# Side-chain replacements in a minibinder against a DUF123 protein

The target is a DUF123 domain-containing protein from a Desulfurococcaceae archaeon. The site comprises a helix bearing both hydrophobic and basic side chains, the lysine-rich loops around it, and neighbouring strands. The binder has 63 residues and meets this surface with two helices.

Target sequence: MPVGVHESLFSRESSQIFSYVLIVRCGDVAVELTRNRVFLSKGYYVYVGSANIKRPYLRVLRHLIKGSKKLKWHVDYLTEACEPVSALLCSGVHEKTLYEVLMNSDRMTPSIKGFGCSDYRRVHETHLFKFDVSVESLHEIIKYLTSILKMYCDKIEVFLS

Starting binder sequence: MSEEQKKLIDELLAAMLKLFVRFQKIVDINEDKLSPEERKLYREFKKRMLKVIDEYLEEEEEQ

Predicted starting complex, target first:
């Protein structure tokens, strides 16, 4: 059924809301944030963010580029310290909902307290989650995330690094 | 410019950026195989691409 399958979410109405999950692969690493240093153990991490802008794909694709970036947000420090590998862009759902889905997942646990959630201080624990260490396949992670997010998102687009 | 032309241009921009993301991954994996001059040119090119992306993002976030 190919009709309409290739239509871009990005050409829809500007009032539509967009959120995303970013998948990064980290080794054992220290991330030097502006006010503190945090330590991440080896594994896959998932970051939740919003893309309520004219071209949501610009925000998502920027996160998949490593190096030579002006470091502005916690996620920028993360992608420089680790390897960004994929992102899922979700239409029609607020990032608060994605946060709740990840918090309730039995395959992920919250990581660094207060990471990437300054707009949600004391409401959200973190926007960074560590995926179950038994999983070593990006494909399996994308398949899992797609399965739990498809019940909420109007559409999901997968981006690969 | 028509709305259809604007949509096609936007789709092309997205496709070019997706291709660029894949390209930079491949080059980064092999960066130690580049000459010092090639490495410098590559990093400058990436920096300029990111600057353009950030300028668009800043304009869109202001709206």
């Amino acid at each position: 059924m190919p009709v309409g399958v290739h239509e871009s979410l990005f050409s829809r109405e500007s009032s539509q809301i967009f959120s995303y999950v970013l998948i990064v692969r980290c080794g054992d690493v220290a991330v030097e944030l502006t006010r503190n240093r945090v330590f991440l153990s080896k594994g896959y991490y998932v970051y939740v963010g919003s893309a309520n802008i004219k071209r949501p794909y610009l925000r998502v694709l920027r996160h998949l580029i490593k190096g030579s970036k002006k470091l502005k947000w916690h996620v920028d420090y993360l992608t420089e310290a680790c390897e960004p590998v994929s992102a899922l862009l979700c239409s029609g759902v607020h990032e608060k909902t994605l946060y709740e889905v990840l918090m309730n997942s039995d395959r992920m646990t919250p990581s660094i307290k207060g990471f990437g959630c300054s707009d949600y201080r004391r409401v959200h624990e973190t926007h960074l989650f560590k995926f179950d260490v038994s999983v070593e396949s990006l494909h399996e992670i994308i398949k899992y995330l797609t399965s739990i997010l498809k019940m909420y998102c109007d559409k999901i687009e997968v981006f690969l690094s | 410019m028509s709305e259809e032309q604007k949509k096609l241009i936007d789709e092309l921009l997205a496709a070019m950026l997706k291709l660029f993301v894949r390209f930079q991954k491949i080059v980064d994996i092999n960066e130690d195989k580049l000459s010092p001059e090639e490495r410098k040119l590559y990093r400058e090119f990436k920096k300029r691409m990111l600057k353009v992306i950030d300028e668009y993002l800043e304009e869109e976030e202001e709206q």

All structures and changes in binding described here are computational predictions, not experimental observations. Each trial modifies the incumbent, the best design so far, and is compared with it. Replacement positions always refer to the binder.

## The target helix and its flanking strands

Trial 1 replaces D with T at position 54 and E with M at position 61, in the binder's second helix. The original acids form salt bridges with target R62 and R59, respectively. The predicted effect is strongly negative. T54 has no stable partner, while M61 lies against target R59, R62 and W73. Losing charge pairing on this basic surface is the likely cost, though the share of each replacement is unknown.

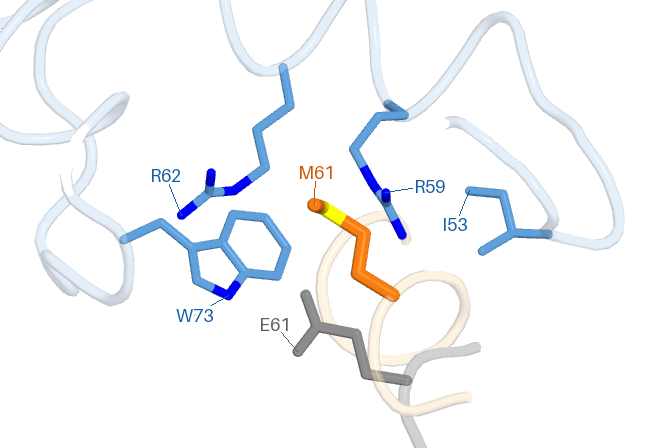
E to M at position 61 near target R59, R62 and W73, with the old binder overlaid on the new pose, the old side chain gray, the new one orange and target residues blue. The close-ups each come from a single predicted structure, whose polar contacts are dashed; some don't hold up in repeat predictions, and the text doesn't count them.

Trial 2 combines A to Y at position 14 with D to Y at position 54. A14, in the first helix, rests on target Y57, and D54 pairs with target R62. Here the predicted effect is negative. Y14 reaches target H6, F10, Y57 and F159 and hydrogen-bonds to E157. Y54 touches target R62, K69 and K70, bonding to the K70 backbone. The wider contact apparently fails to make up for the lost salt bridge, or the added bulk carries its own cost.

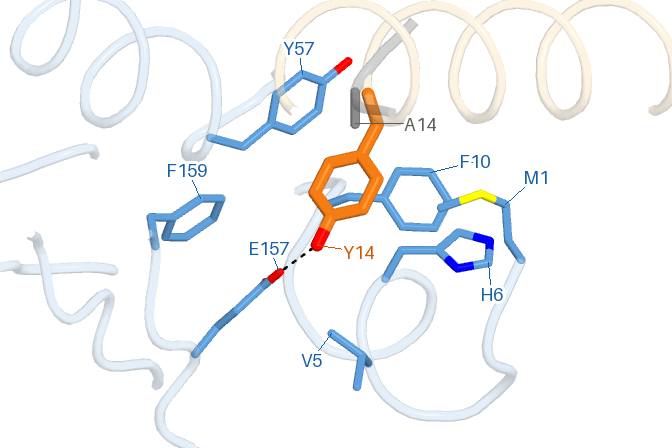
A to Y at position 14, with target H6, F10, Y57, E157 and F159.

Trial 3 changes L to Q at position 13, where leucine leans on target Y57. The predicted effect is neutral, and the starting design stays. Q13 hydrogen-bonds to target R55, while binder D10 loses its salt bridge to that arginine, so the changes may cancel.

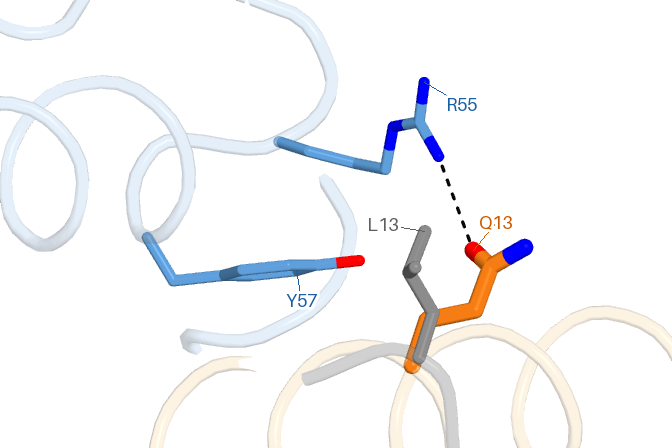
L to Q at position 13, beside target R55 and Y57.

In trial 4, R to E at position 22 reverses the charge of a residue touching target S161. This is also neutral in its predicted effect. E22 contacts target L160 instead, suggesting that this edge of the site has little charge preference.

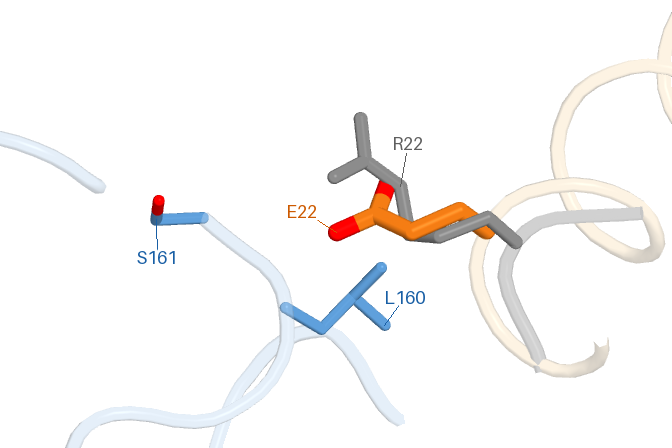
R to E at position 22, with target L160 and S161.

Trial 5 pairs A to Q at position 14 with L to F at position 57. Binder A14 touches target Y57, and binder L57 sits among target L58, R59 and R62. The pair has a strongly negative predicted effect. Both new residues keep those partners, and F57 adds target W73, but binder L17 and V21 lose contact with target Y57 and L61, respectively. Larger side chains may disturb how the helices sit, although neither replacement is tested alone.

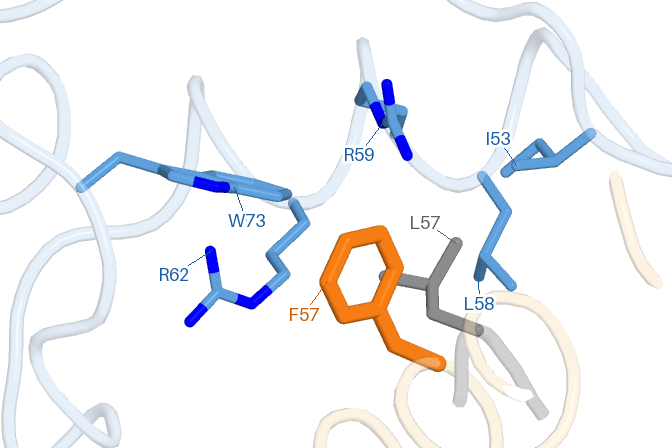
L to F at position 57, among target L58, R59, R62 and W73.

Trial 6 changes I to A at position 53, shortening a side chain that lies against target R62. The predicted effect is strongly negative. A53 only grazes that arginine, and binder L17, V21 and R22 also lose contacts. The isoleucine probably supplies hydrophobic bulk that supports the fit beyond its immediate neighbour.

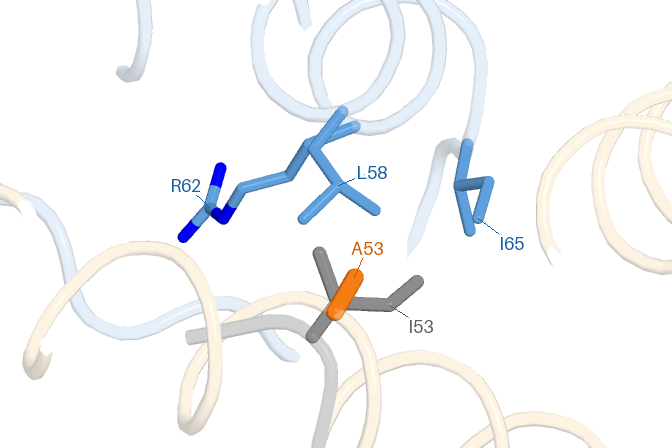
I to A at binder position 53, facing target L58, R62 and I65.

## The far end of the binder's first helix

Trial 7 makes the replacement D to S at position 28, where aspartate only brushes target K66. The predicted effect is neutral. S28 has no lasting target contact, consistent with a peripheral position.

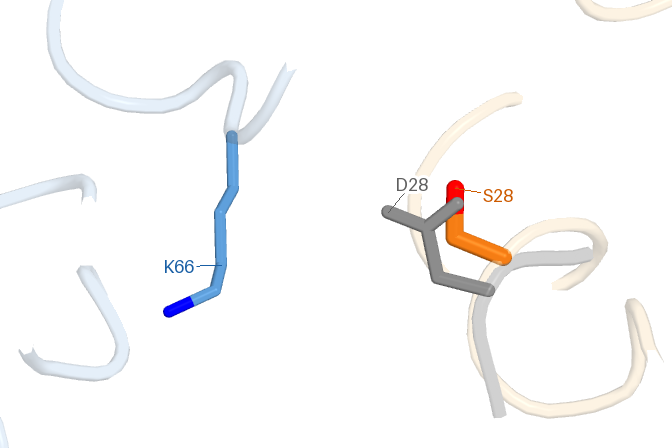
D to S at position 28, near target K66.

Trial 8 introduces K to Y at position 18 and Q to M at position 24. K18 contacts target L61 and F159 and pairs with E157, while Q24 touches target I65 and bonds to the backbone of L64 and K66. Together they have a neutral predicted effect. Both new residues retain the hydrophobic contacts, and Y18 bonds to the target L160 backbone. The original polar interactions seem dispensable or compensated.

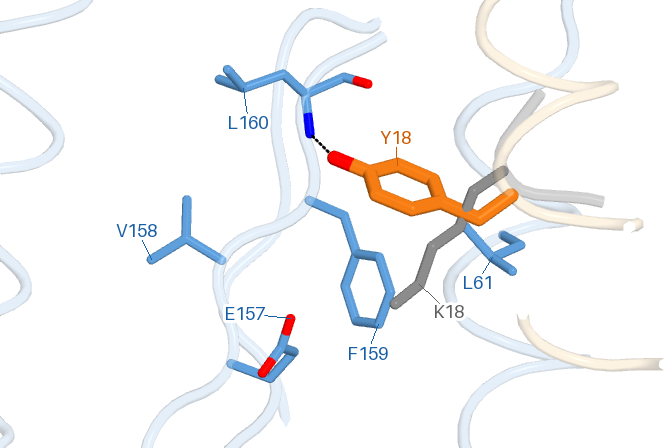
K to Y at position 18, with target L61, E157, F159 and L160.

Trial 9 changes A to V at position 14 and V to Y at position 21. A14 meets target Y57, and V21 nestles among target L61, L64, I65 and S161. A strongly negative effect is predicted, leaving the starting design as incumbent. V14 still touches target Y57. Y21 keeps the hydrophobic partners, adds target F159 and bonds to the L160 backbone, but neighbouring binder R22 and Q24 lose interactions. Crowding at either replaced position is plausible.

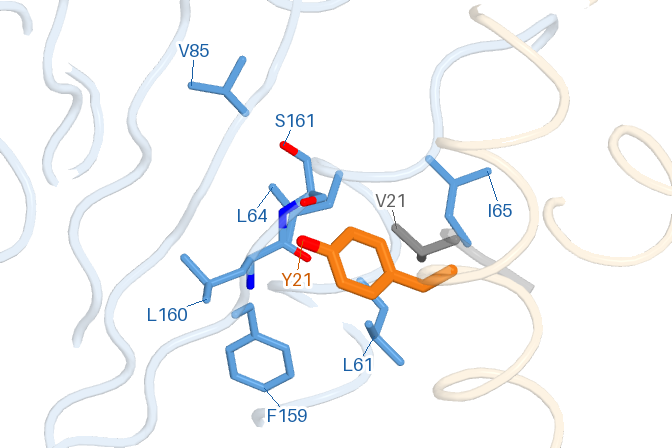
V to Y at position 21, among target L61, L64, I65, F159 and L160.

## The basic loops and the binder's termini

Trial 10 changes E to D at position 60. The glutamate lies along target K54 and R55, bonds to their backbone and forms a salt bridge with R55. The predicted effect is positive, and this design becomes the incumbent. D60 retains the salt bridge and backbone bond to target R55, still touches K54 and adds target I53. Binder Y56 and E59 also engage that arginine as D10 releases it. The shorter acid may let the second helix settle closer to the loop.

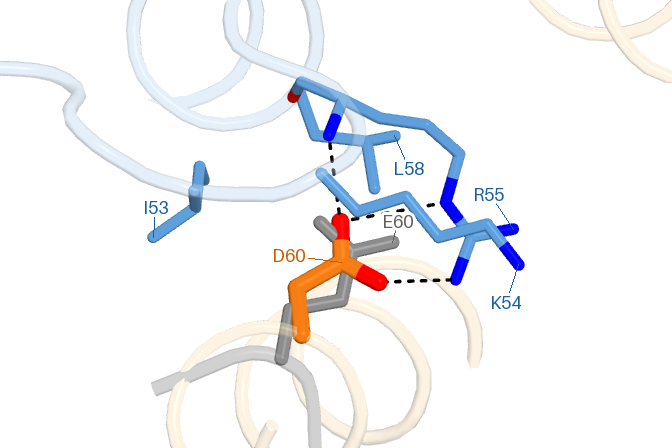
E to D at position 60, against target I53, K54 and R55.

Trial 11 combines L to V at position 50 with D to E at position 54. L50 touches target I65, S68 and K69, and D54 pairs with target R62. The combination has a positive predicted effect, so both replacements join D60 in the incumbent. V50 keeps the same partners. E54 preserves the salt bridge and adds a hydrogen bond to the target K70 backbone, while binder E61 gains a salt bridge with target K72. The longer acid's reach is a plausible explanation, but its contribution cannot be separated from that of V50.

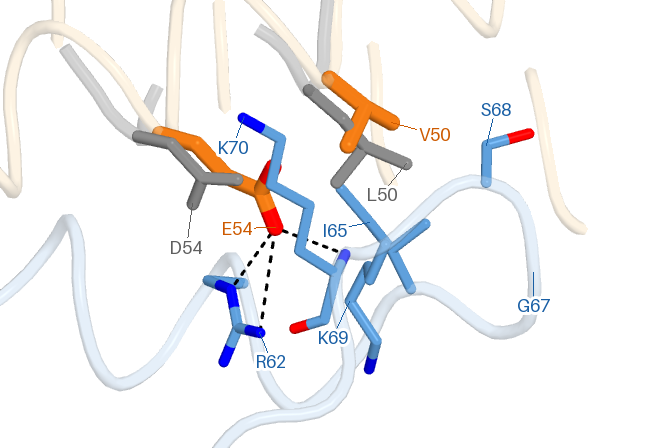
L to V at position 50 and D to E at position 54, with target R62, I65, S68, K69 and K70.

Trial 12 tests K to D at position 6, which has no persistent target contact. The predicted effect is neutral, and K6 stays. D6 likewise finds no partner, suggesting that negative charge adds little away from the interface.

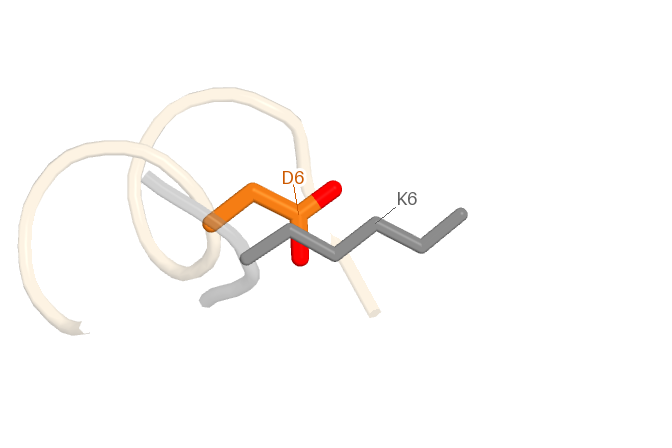
K to D at position 6, with no target residue close enough to be drawn.

Trial 13 changes D to Q at position 10 and E to A at position 54. D10 touches and hydrogen-bonds to target Y57, while E54 links target R62 and the K70 backbone. The effect is predicted to be negative. Q10 keeps a hydrogen bond to target Y57 and touches R55, whereas A54 makes no stable contact. Removing the acid at position 54 is the likelier cause, in line with trials 1 and 2.

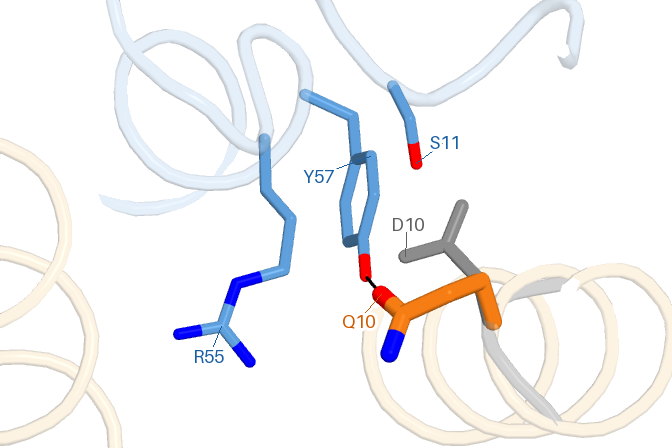
D to Q at position 10 near target S11, R55 and Y57, with the old binder overlaid on the new pose.

Trial 14 repeats K to D at position 6 and adds Y to K at position 56. K6 has no regular partner, and Y56 rests against target R55. The predicted effect is neutral, and neither is kept. D6 remains unengaged, while K56 forms a backbone hydrogen bond with target R55 and brings a like charge near it. The bond may offset the repulsion.

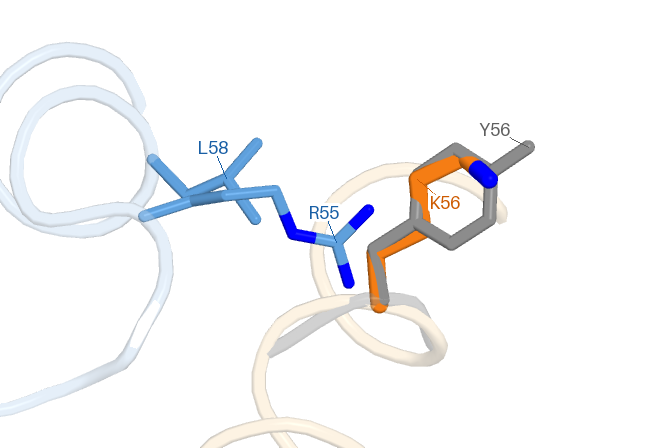
Y to K at position 56, with target R55 and L58.

## The hydrophobic patch and the charged rim

Trial 15 pairs V to I at position 21 with E to R at position 54. In the incumbent, V21 touches target L61, I65 and S161, and E54 engages target R62 and K70. The predicted effect is strongly negative. I21 keeps its partners, but R54 trades the acid's interactions for a bond to the target S68 backbone, and binder D10 loses hold of target Y57. A positive charge among basic target residues is probably unfavorable, though the larger I21 may contribute.

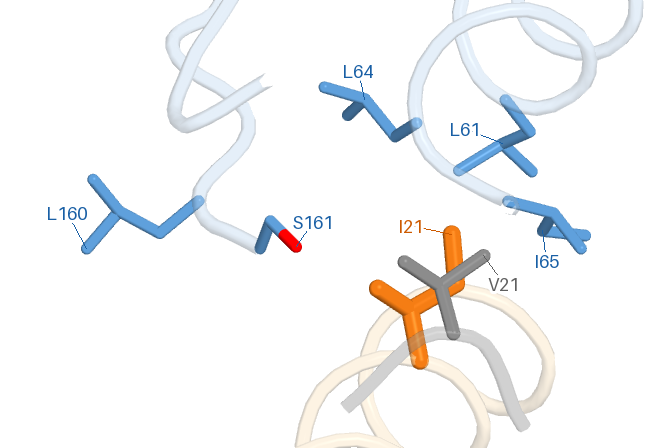
V to I at position 21, among target L61, L64, I65 and S161.

Trial 16 changes F to L at position 20, where the ring lies against target I65. This replacement has a negative predicted effect. L20 still touches I65, while contacts shift along the first helix, including the loss of binder V21's contact with target L61. The large nonpolar ring may help seat the helix, but the contacts give no clear explanation.

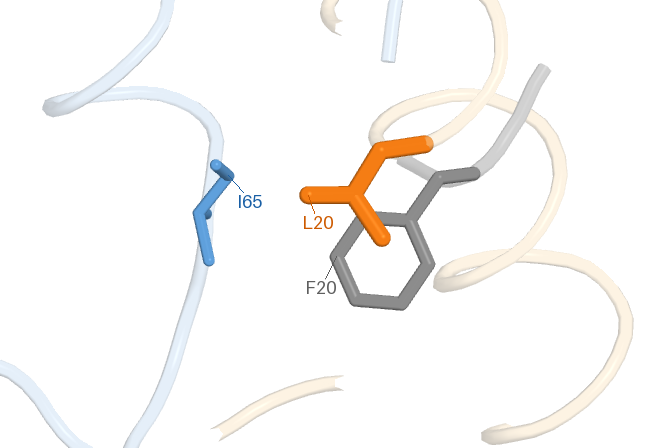
F to L at position 20, beside target I65.

Trial 17 combines F to H at position 20 with E to D at position 61. F20 meets target I65, and E61 forms salt bridges with target R59 and K72. For this pair the predicted effect is strongly negative. H20 stays against target I65, and D61 pairs only with target R59. A more polar ring on a hydrophobic surface and an acid with less reach could both contribute.

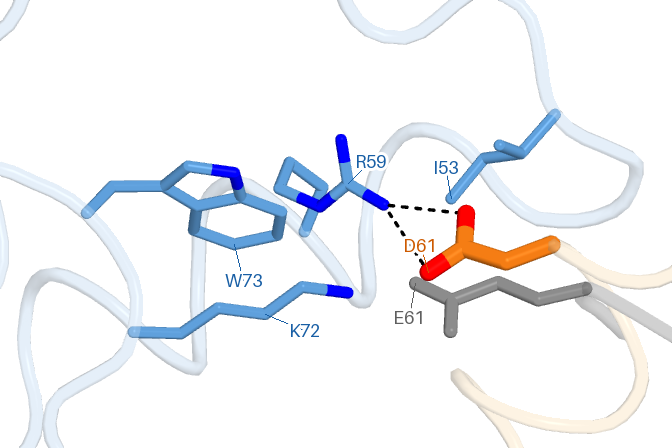
E to D at position 61, with target R59, K72 and W73.

Trial 18 changes D to N at position 60, where aspartate contacts target I53, K54 and R55 and pairs with the arginine. The predicted effect is negative. N60 hydrogen-bonds to target R55 and its backbone, but loses the salt bridge and the contact with target I53. Since the two side chains are similar in size, charge probably matters here as well as length.

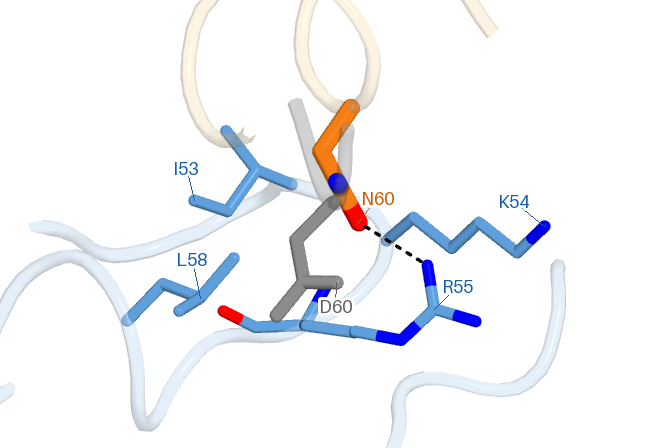
D to N at position 60, against target I53, K54 and R55.

## The interface as a whole

The best design comes from trial 11 and is predicted to bind better than the start, with a confidently modelled interface. It carries L to V at position 50, D to E at position 54 and E to D at position 60.

Final binder sequence: MSEEQKKLIDELLAAMLKLFVRFQKIVDINEDKLSPEERKLYREFKKRMVKVIEEYLEEDEEQ

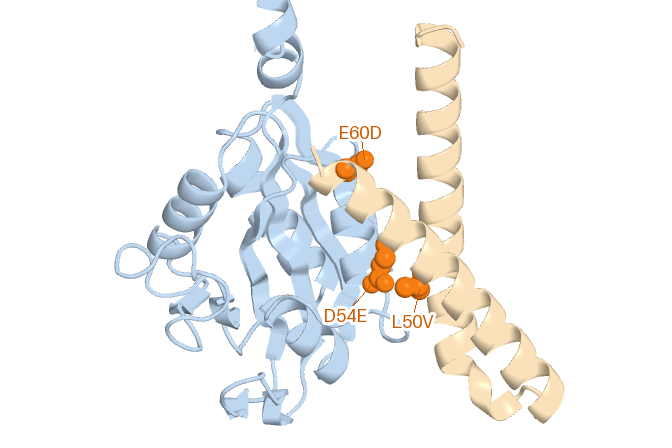
The final complex, with the target pale blue, the binder pale orange and side chains that differ from the start as orange spheres.

The predictions favor acids along the binder's second helix, each of a length suited to its basic partner. The clearest case is position 60, where aspartate facing target R55 does better than glutamate or asparagine. Glutamate appears to suit position 54, reaching target R62 and the K70 backbone, and position 61, reaching target R59 and K72. Every trial that removes either acid has a negative predicted effect, though all involve a second replacement.

They also favor closely fitted hydrophobic side chains: binder F20 against target I65, and isoleucine over alanine at binder position 53. Paired trials give less certain support to small A14 against target Y57, compact V21 against target L61 and I65, V50 beside the lysine-rich loop, and binder L57 along the target helix. Binder positions 6, 13, 18, 22, 24, 28 and 56 tolerate the replacements tried without predicted gain. On this evidence, a design should avoid neutralizing or reversing the acids at 54, 60 and 61, shrinking the hydrophobic residues at 20 and 53, and adding bulk at 14, 21 or 57, even where a larger side chain touches more of the target.